A binder for this site on a glycoside hydrolase from Desulfobulbales faces a mixed surface, where hydrophobic and small polar side chains on a helix lie near several lysines and arginines. It has to cover the nonpolar part without stranding charged groups away from water or a partner. All structures and binding outcomes described here come from computation, not from experiment.

Target sequence: MIRVLTLAMLVLAGGCGRQTVEPPTHLLSLGLSQSEVKTRLLSQYVTWQGVPYRNGGQGRRGLDCSAFVQLTYQQKFGLKLPRTTEQQANLGGLITNSGLRPGDLIFFKTGWNDRHIGIYLEKYRFIHVSTTVGVTISKMTDPYWYERYWQARRVFN

Starting design, an 80-residue minibinder: QEEEFSPEEIEILKEIMRKAREETGGSPENKEEFIEAVVAIIIKRFGGNGDDDDFFFRLLRLFRRLFRRNYDDDFFFDDQ

The binder meets the target mainly through its second and third helices. Each round makes substitutions in the working design, the best so far, and is judged against it.

Round 1 combines Ile35→Met, Gly50→Ser and Phe56→Asp. Ile35 rests on the target's Ser43 and Val46, Gly50 grazes its Lys123, and Phe56 lies against its Leu42. The set is predicted to impair binding and is discarded. No reliable bound structure emerges. Placing a carboxylate against leucine is a plausible cost, although the substitutions cannot be separated.

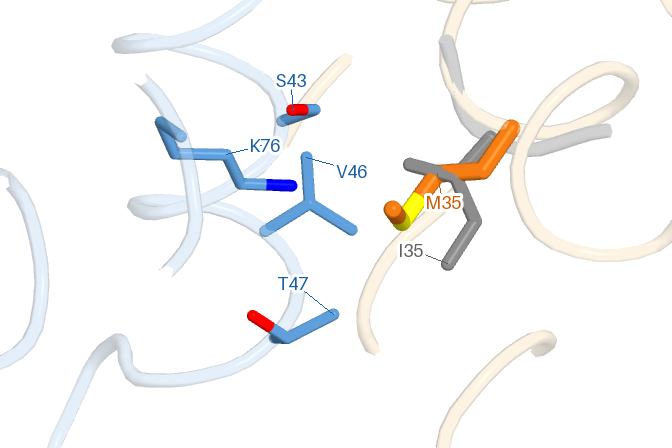
Ile35→Met beside the target's Ser43, Val46, Thr47 and Lys76, with the old side chain in gray, the new one in orange and target residues in blue. Throughout, dashed lines are the polar contacts of just the one model drawn; the text goes by what most predictions agree on, which may be fewer bonds.

Round 2 introduces Gly47→Pro, Phe57→His and Phe63→Lys. The loop glycine brushes the target's Glu122, Phe57 sits against its Arg125 and Ile137, and Phe63 covers its Val46. The variant scores far below the working design, and its placement is uncertain. Both phenylalanines give way to more polar groups, which probably weakens hydrophobic contact, while proline may strain the loop.

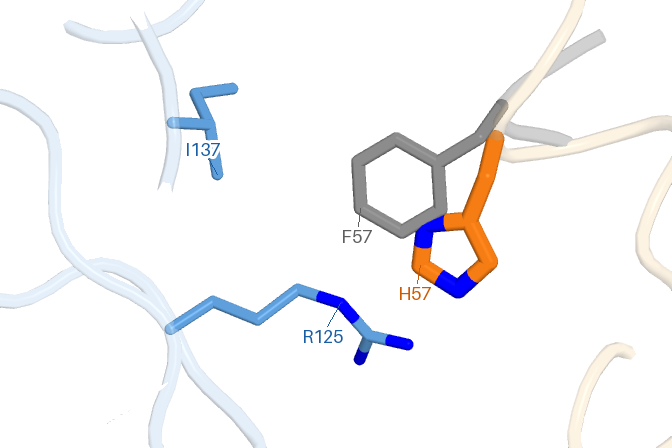
Phe57→His near the target's Arg125 and Ile137, with the variant overlaid on the earlier design's pose.

Round 3 makes Val39→Tyr, Ala40→Tyr and Phe57→Trp. Val39 nestles against the target's Thr39 and Leu42, Ala40 just reaches that threonine, and Phe57 contacts the target's Arg125 and Ile137. The combination is predicted to be strongly deleterious. With no dependable complex to inspect, crowding is only an inference, but every replacement is larger than the original.

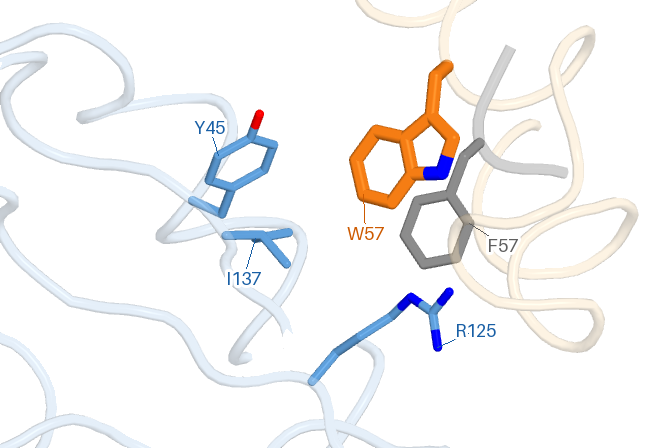
Phe57→Trp with the target's Tyr45, Arg125 and Ile137.

In round 4, Asp53→Trp replaces an acid that forms salt bridges with the target's Lys123 and Arg125, and Arg68→Tyr changes a loop residue with no lasting contact. The pair is predicted to be neutral, so the starting design stays. Trp53 lies against the target's Glu122, Lys123 and Arg125, and Tyr68 skims its Thr47. The broad indole surface may make up for the lost charge pairing.

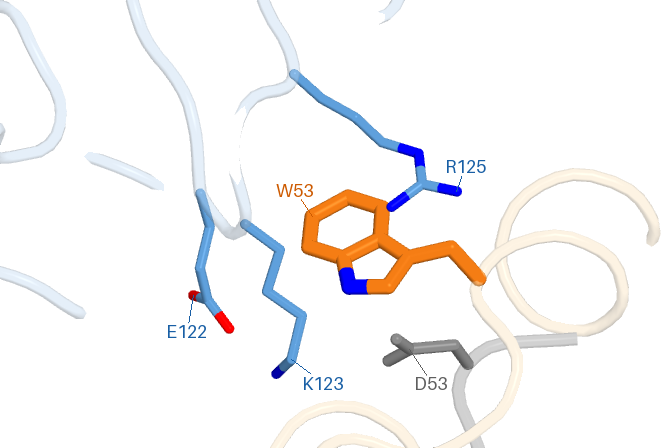
Asp53→Trp beside the target's Glu122, Lys123 and Arg125.

Round 5 brings Pro28→Glu, Glu36→Thr and Asp53→Tyr. Pro28 has no stable partner, Glu36 pairs with the target's Lys76, and Asp53 with its Lys123 and Arg125. This variant comes out behind in the prediction and yields no trustworthy pose. Since another aromatic residue was tolerated at position 53, losing the Glu36 salt bridge as well may be the problem, though the proline change could also contribute.

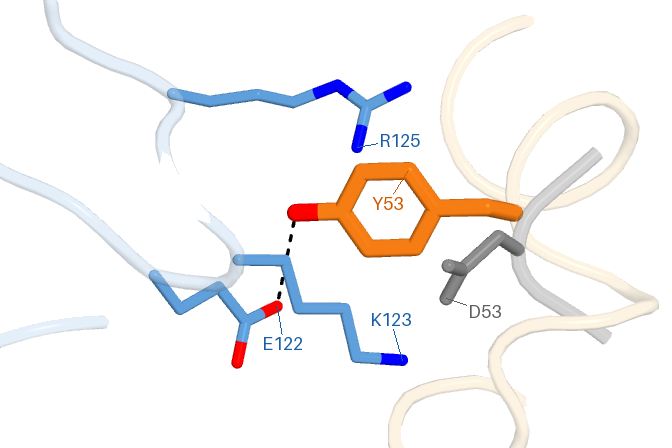
Asp53→Tyr beside the target's Glu122, Lys123 and Arg125.

Round 6 pairs Glu32→Ile with Val39→Ala. Glu32 makes a salt bridge to the target's Lys76, and Val39 contacts its Thr39 and Leu42. Together they are predicted to impair binding severely, and the binder cannot be placed with confidence. Alanine may leave a gap where valine fitted, but the simultaneous loss of charge clouds the attribution.

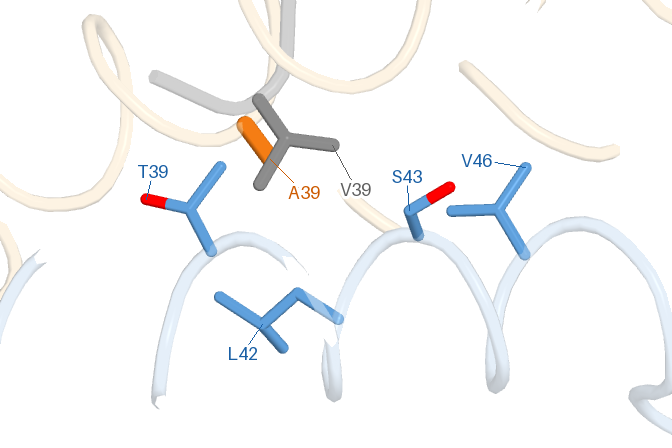
Val39→Ala facing the target's Thr39, Leu42, Ser43 and Val46.

Round 7 tests Glu36→Asp, Val39→Met and Phe57→Tyr. The original residues engage the target at Lys76, at Thr39 and Leu42, and at Arg125 and Ile137, respectively. The design falls far behind in the prediction, with no well-defined complex. A shorter acid, a longer hydrophobe and an added hydroxyl each preserve much of the old chemistry, which suggests that exact geometry matters for at least one of these positions.

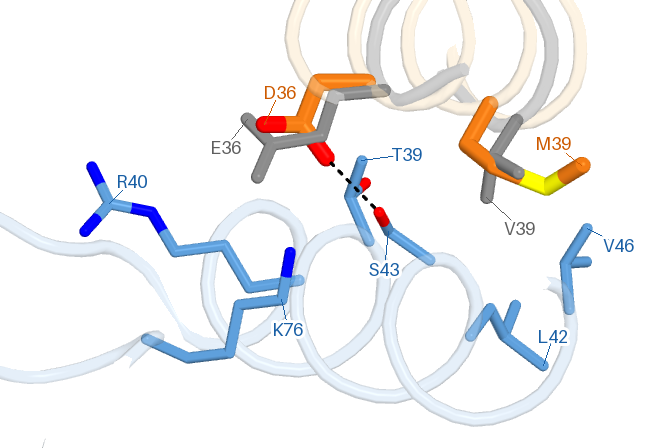
Val39→Met and Glu36→Asp near the target's Thr39, Leu42, Ser43 and Lys76.

Round 8 makes only Phe63→Leu, at a third-helix position that covers the target's Val46. It is predicted to improve binding, and the variant becomes the working design. Leu63 keeps the Val46 contact, while the binder's Glu36 now meets the target's Ser43 and its Phe67 meets the target's Thr47. A smaller side chain that is still hydrophobic may let the helices settle more closely onto the surface.

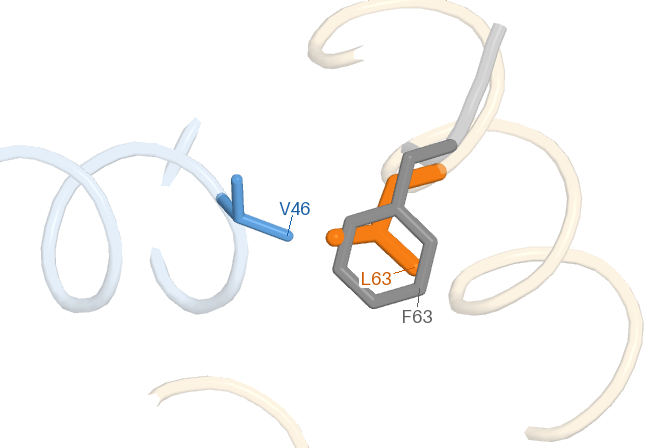
Phe63→Leu against the target's Val46.

Round 9 combines Asp52→His and Leu60→Met. Asp52 has no persistent contact, whereas Leu60 leans on the target's Leu42. The pair scores well below the working design and gives no credible bound arrangement. Flexible methionine may reproduce leucine's branched shape poorly, although removing an acid near a basic surface could also matter.

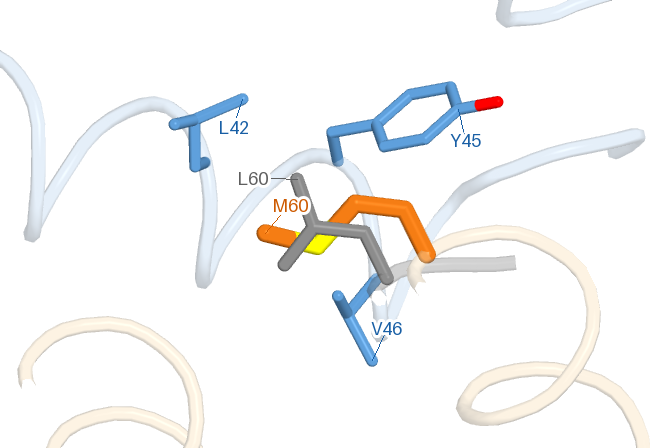
Leu60→Met near the target's Leu42, Tyr45 and Val46.

Round 10 introduces Gly50→Asp and Phe67→Thr. Gly50 hydrogen-bonds through its backbone to the target's Lys123, and Phe67 rests on the target's Thr47. The pair is predicted to be beneficial, and both substitutions are carried forward. Asp50 forms a salt bridge with Lys123, while Thr67 has no regular partner. The added charge pair is the likeliest explanation, though neither change is tested alone.

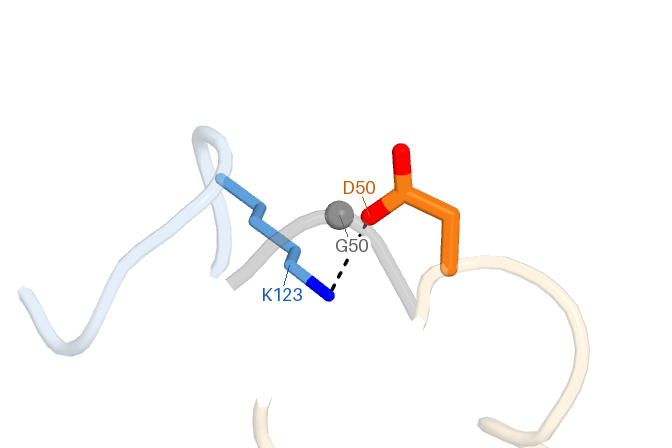
Gly50→Asp beside the target's Lys123, with the old binder overlaid on the new pose.

Round 11 makes Ile43→Met, Leu63→Phe and Asp78→Tyr. Ile43 lies across the target's Lys38, Thr39 and Leu42, Leu63 covers its Val46, and Asp78 holds no contact. The set is predicted to be strongly deleterious. Yet Met43 retains the old partners and adds the target's Ser35, Phe63 stays on Val46, and the binder's Tyr78 and Tyr71 reach the target's Gln75 and Arg60, respectively. These contacts do not explain the loss, although undoing the round 8 substitution probably contributes.

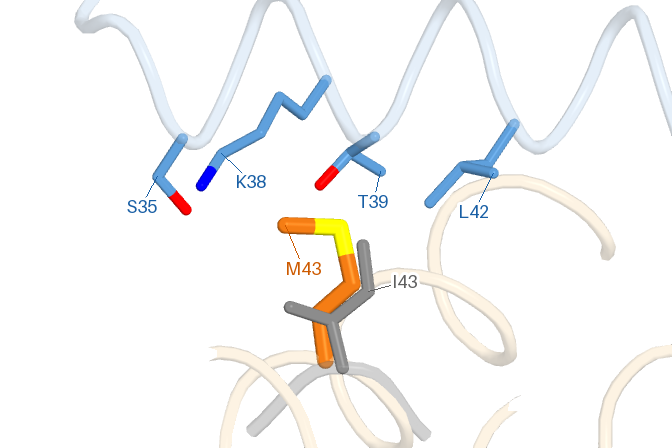
Ile43→Met with the target's Ser35, Lys38, Thr39 and Leu42.

In round 12 the sole substitution is Val39→Thr, where valine sits among the target's Thr39, Leu42 and Ser43. It is predicted to impair binding greatly. The pose shifts, and the new threonine keeps Leu42 and Ser43 but loses the target's Thr39. Threonine is nearly valine's shape, with a hydroxyl in place of a methyl, so polarity is the probable cost. With the earlier tyrosine, alanine and methionine variants, this suggests a need for both nonpolar character and valine's size.

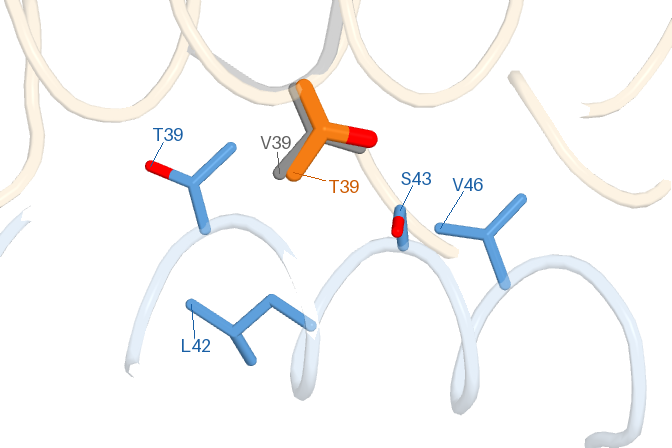
Val39→Thr among the target's Thr39, Leu42, Ser43 and Val46, with the old binder overlaid on the new pose.

Round 13 pairs Glu32→Trp with Leu60→Ile. Glu32 is paired with the target's Lys76, and Leu60 now lies against its Tyr45 and Val46. The variant comes out far behind in the prediction, and its binding mode is unresolved. Isoleucine branches closer to the backbone and may fit less well, consistent with the methionine variant, but a bulky hydrophobe at position 32 could equally be responsible.

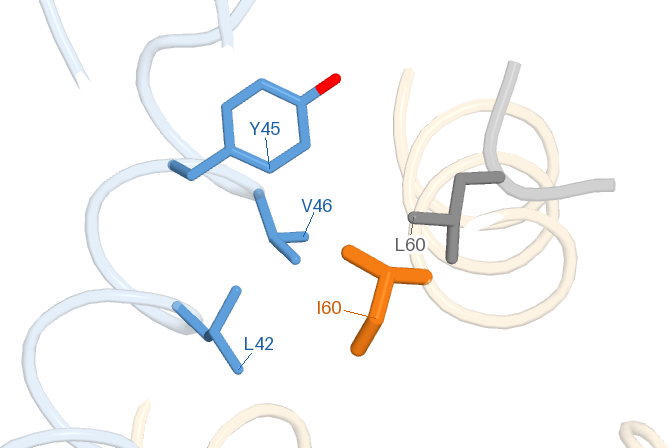
Leu60→Ile near the target's Leu42, Tyr45 and Val46.

Round 14 shortens the Lys76 partner with Glu32→Asp and alters the contact with the target's Lys38, Thr39 and Leu42 with Ile43→Thr. The variant scores about level with the working design and is not adopted. Asp32 loses the salt bridge and only brushes the target's Thr47, while the new threonine makes glancing contact with Lys38 and Leu42. Unless the effects cancel, neither original interaction appears essential.

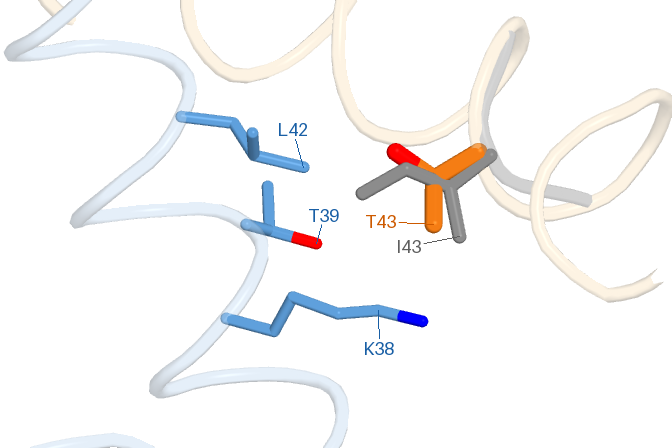
Ile43→Thr facing the target's Lys38, Thr39 and Leu42.

Round 15 makes Phe76→Leu in the binder's tail, where phenylalanine grazes the target's Arg60. Predicted binding is essentially unchanged, and the working design stands. Leucine makes no sustained contact, so this peripheral interaction probably contributes little.

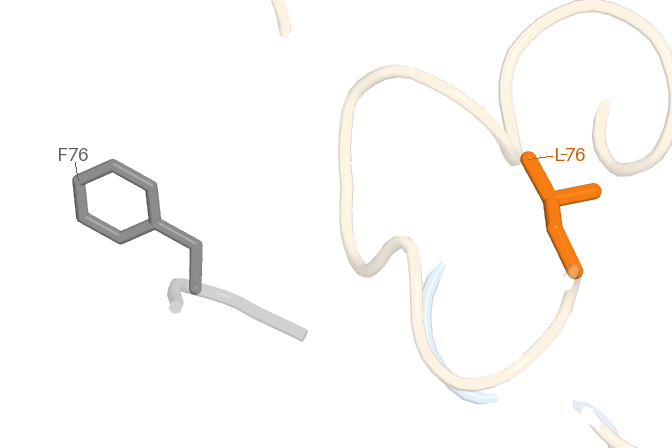
Phe76→Leu, with the old binder overlaid on the new pose and no target residue close enough to be drawn.

Round 16 combines Glu32→Thr, Arg64→His and Asp79→Glu. Glu32 pairs with the target's Lys76, and Asp79 has no fixed partner. Arg64 contacts the target's Val46 and Gln49 and hydrogen-bonds to the backbone of its Thr47 and Gln49, but lies near its like-charged Arg60. The variant scores above the working design and replaces it. Thr32 lightly touches the target's Ser43 and Lys76, and Glu79 remains unengaged. His64 stays against Val46 and Gln49 and hydrogen-bonds to the Val46 backbone. Because histidine is mostly uncharged, relief of repulsion is a plausible source of the gain, though it is not isolated.

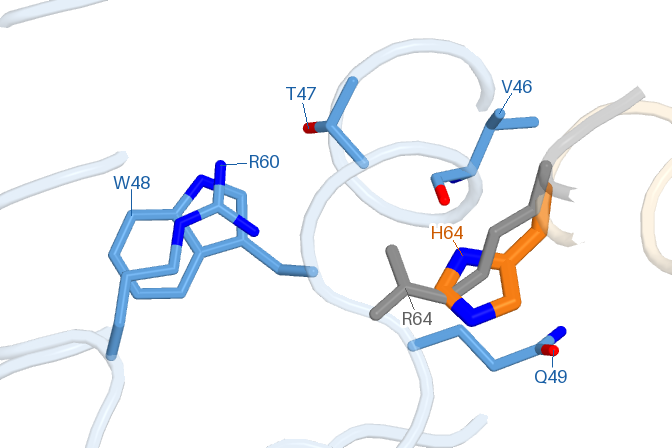
Arg64→His with the target's Val46, Thr47, Gln49 and Arg60.

Round 17 introduces Glu36→Thr, Ala40→Arg and His64→Arg. Glu36 forms a salt bridge with the target's Lys76, Ala40 skims its Thr39, and His64 engages its Val46 and Gln49. The set is predicted to be deleterious and is dropped. Thr36 hydrogen-bonds to the target's Ser43, the arginine at position 40 lies on the target's Thr39, and Arg64 bonds to Gln49 but loses Val46. The binder's Tyr71 also meets the target's Arg60. Each substitution makes the binder more positive, which probably suits this basic surface poorly.

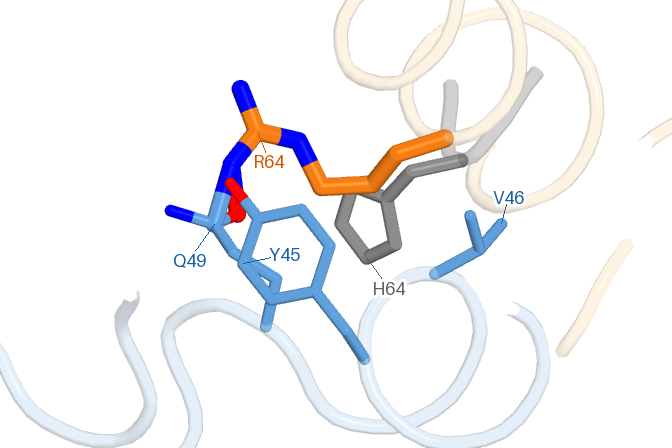
His64→Arg near the target's Tyr45, Val46 and Gln49.

The best design overall is that of round 16, carrying Glu32→Thr, Gly50→Asp, Phe63→Leu, Arg64→His, Phe67→Thr and Asp79→Glu. It scores far above the starting design, and its interface is predicted with confidence.

Final sequence: QEEEFSPEEIEILKEIMRKAREETGGSPENKTEFIEAVVAIIIKRFGGNDDDDDFFFRLLRLLHRLTRRNYDDDFFFDEQ

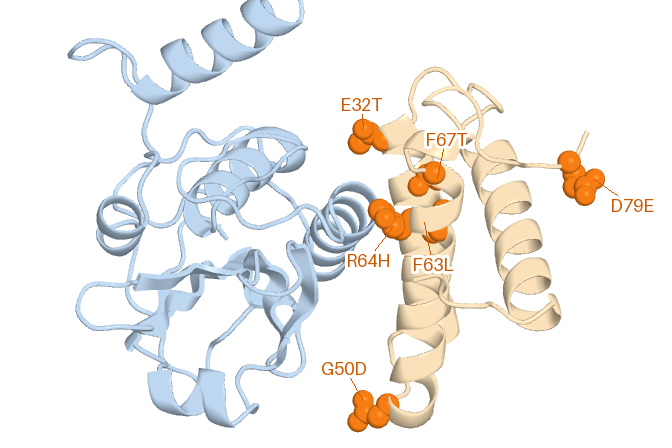
The whole final complex, with the target in pale blue, the binder in pale orange and side chains that differ from the start as orange spheres.

The predictions favor a closely fitted hydrophobic face over the target's Leu42, Tyr45 and Val46, supplied by the binder's Ile35, Val39, Phe56, Leu60 and Leu63. Single substitutions give the firmest evidence, supporting valine over threonine at position 39 and leucine over phenylalanine at 63. Leu60 and Phe57, the latter against the target's Arg125 and Ile137, also appear worth preserving, although their replacements always came with other changes.

Around this face, the predictions favor acids opposite the target's basic residues: Glu36 for Lys76, Asp50 for Lys123, and Asp53 for Lys123 and Arg125, though tryptophan is tolerated at 53. Histidine suits binder position 64, small polar residues are acceptable at 32 and 43, and the tail offers little evident benefit. The changes to avoid, by these predictions, are polar groups in the hydrophobic center, a different size at position 39, bulky hydrophobes at 32, and added positive charge facing the target.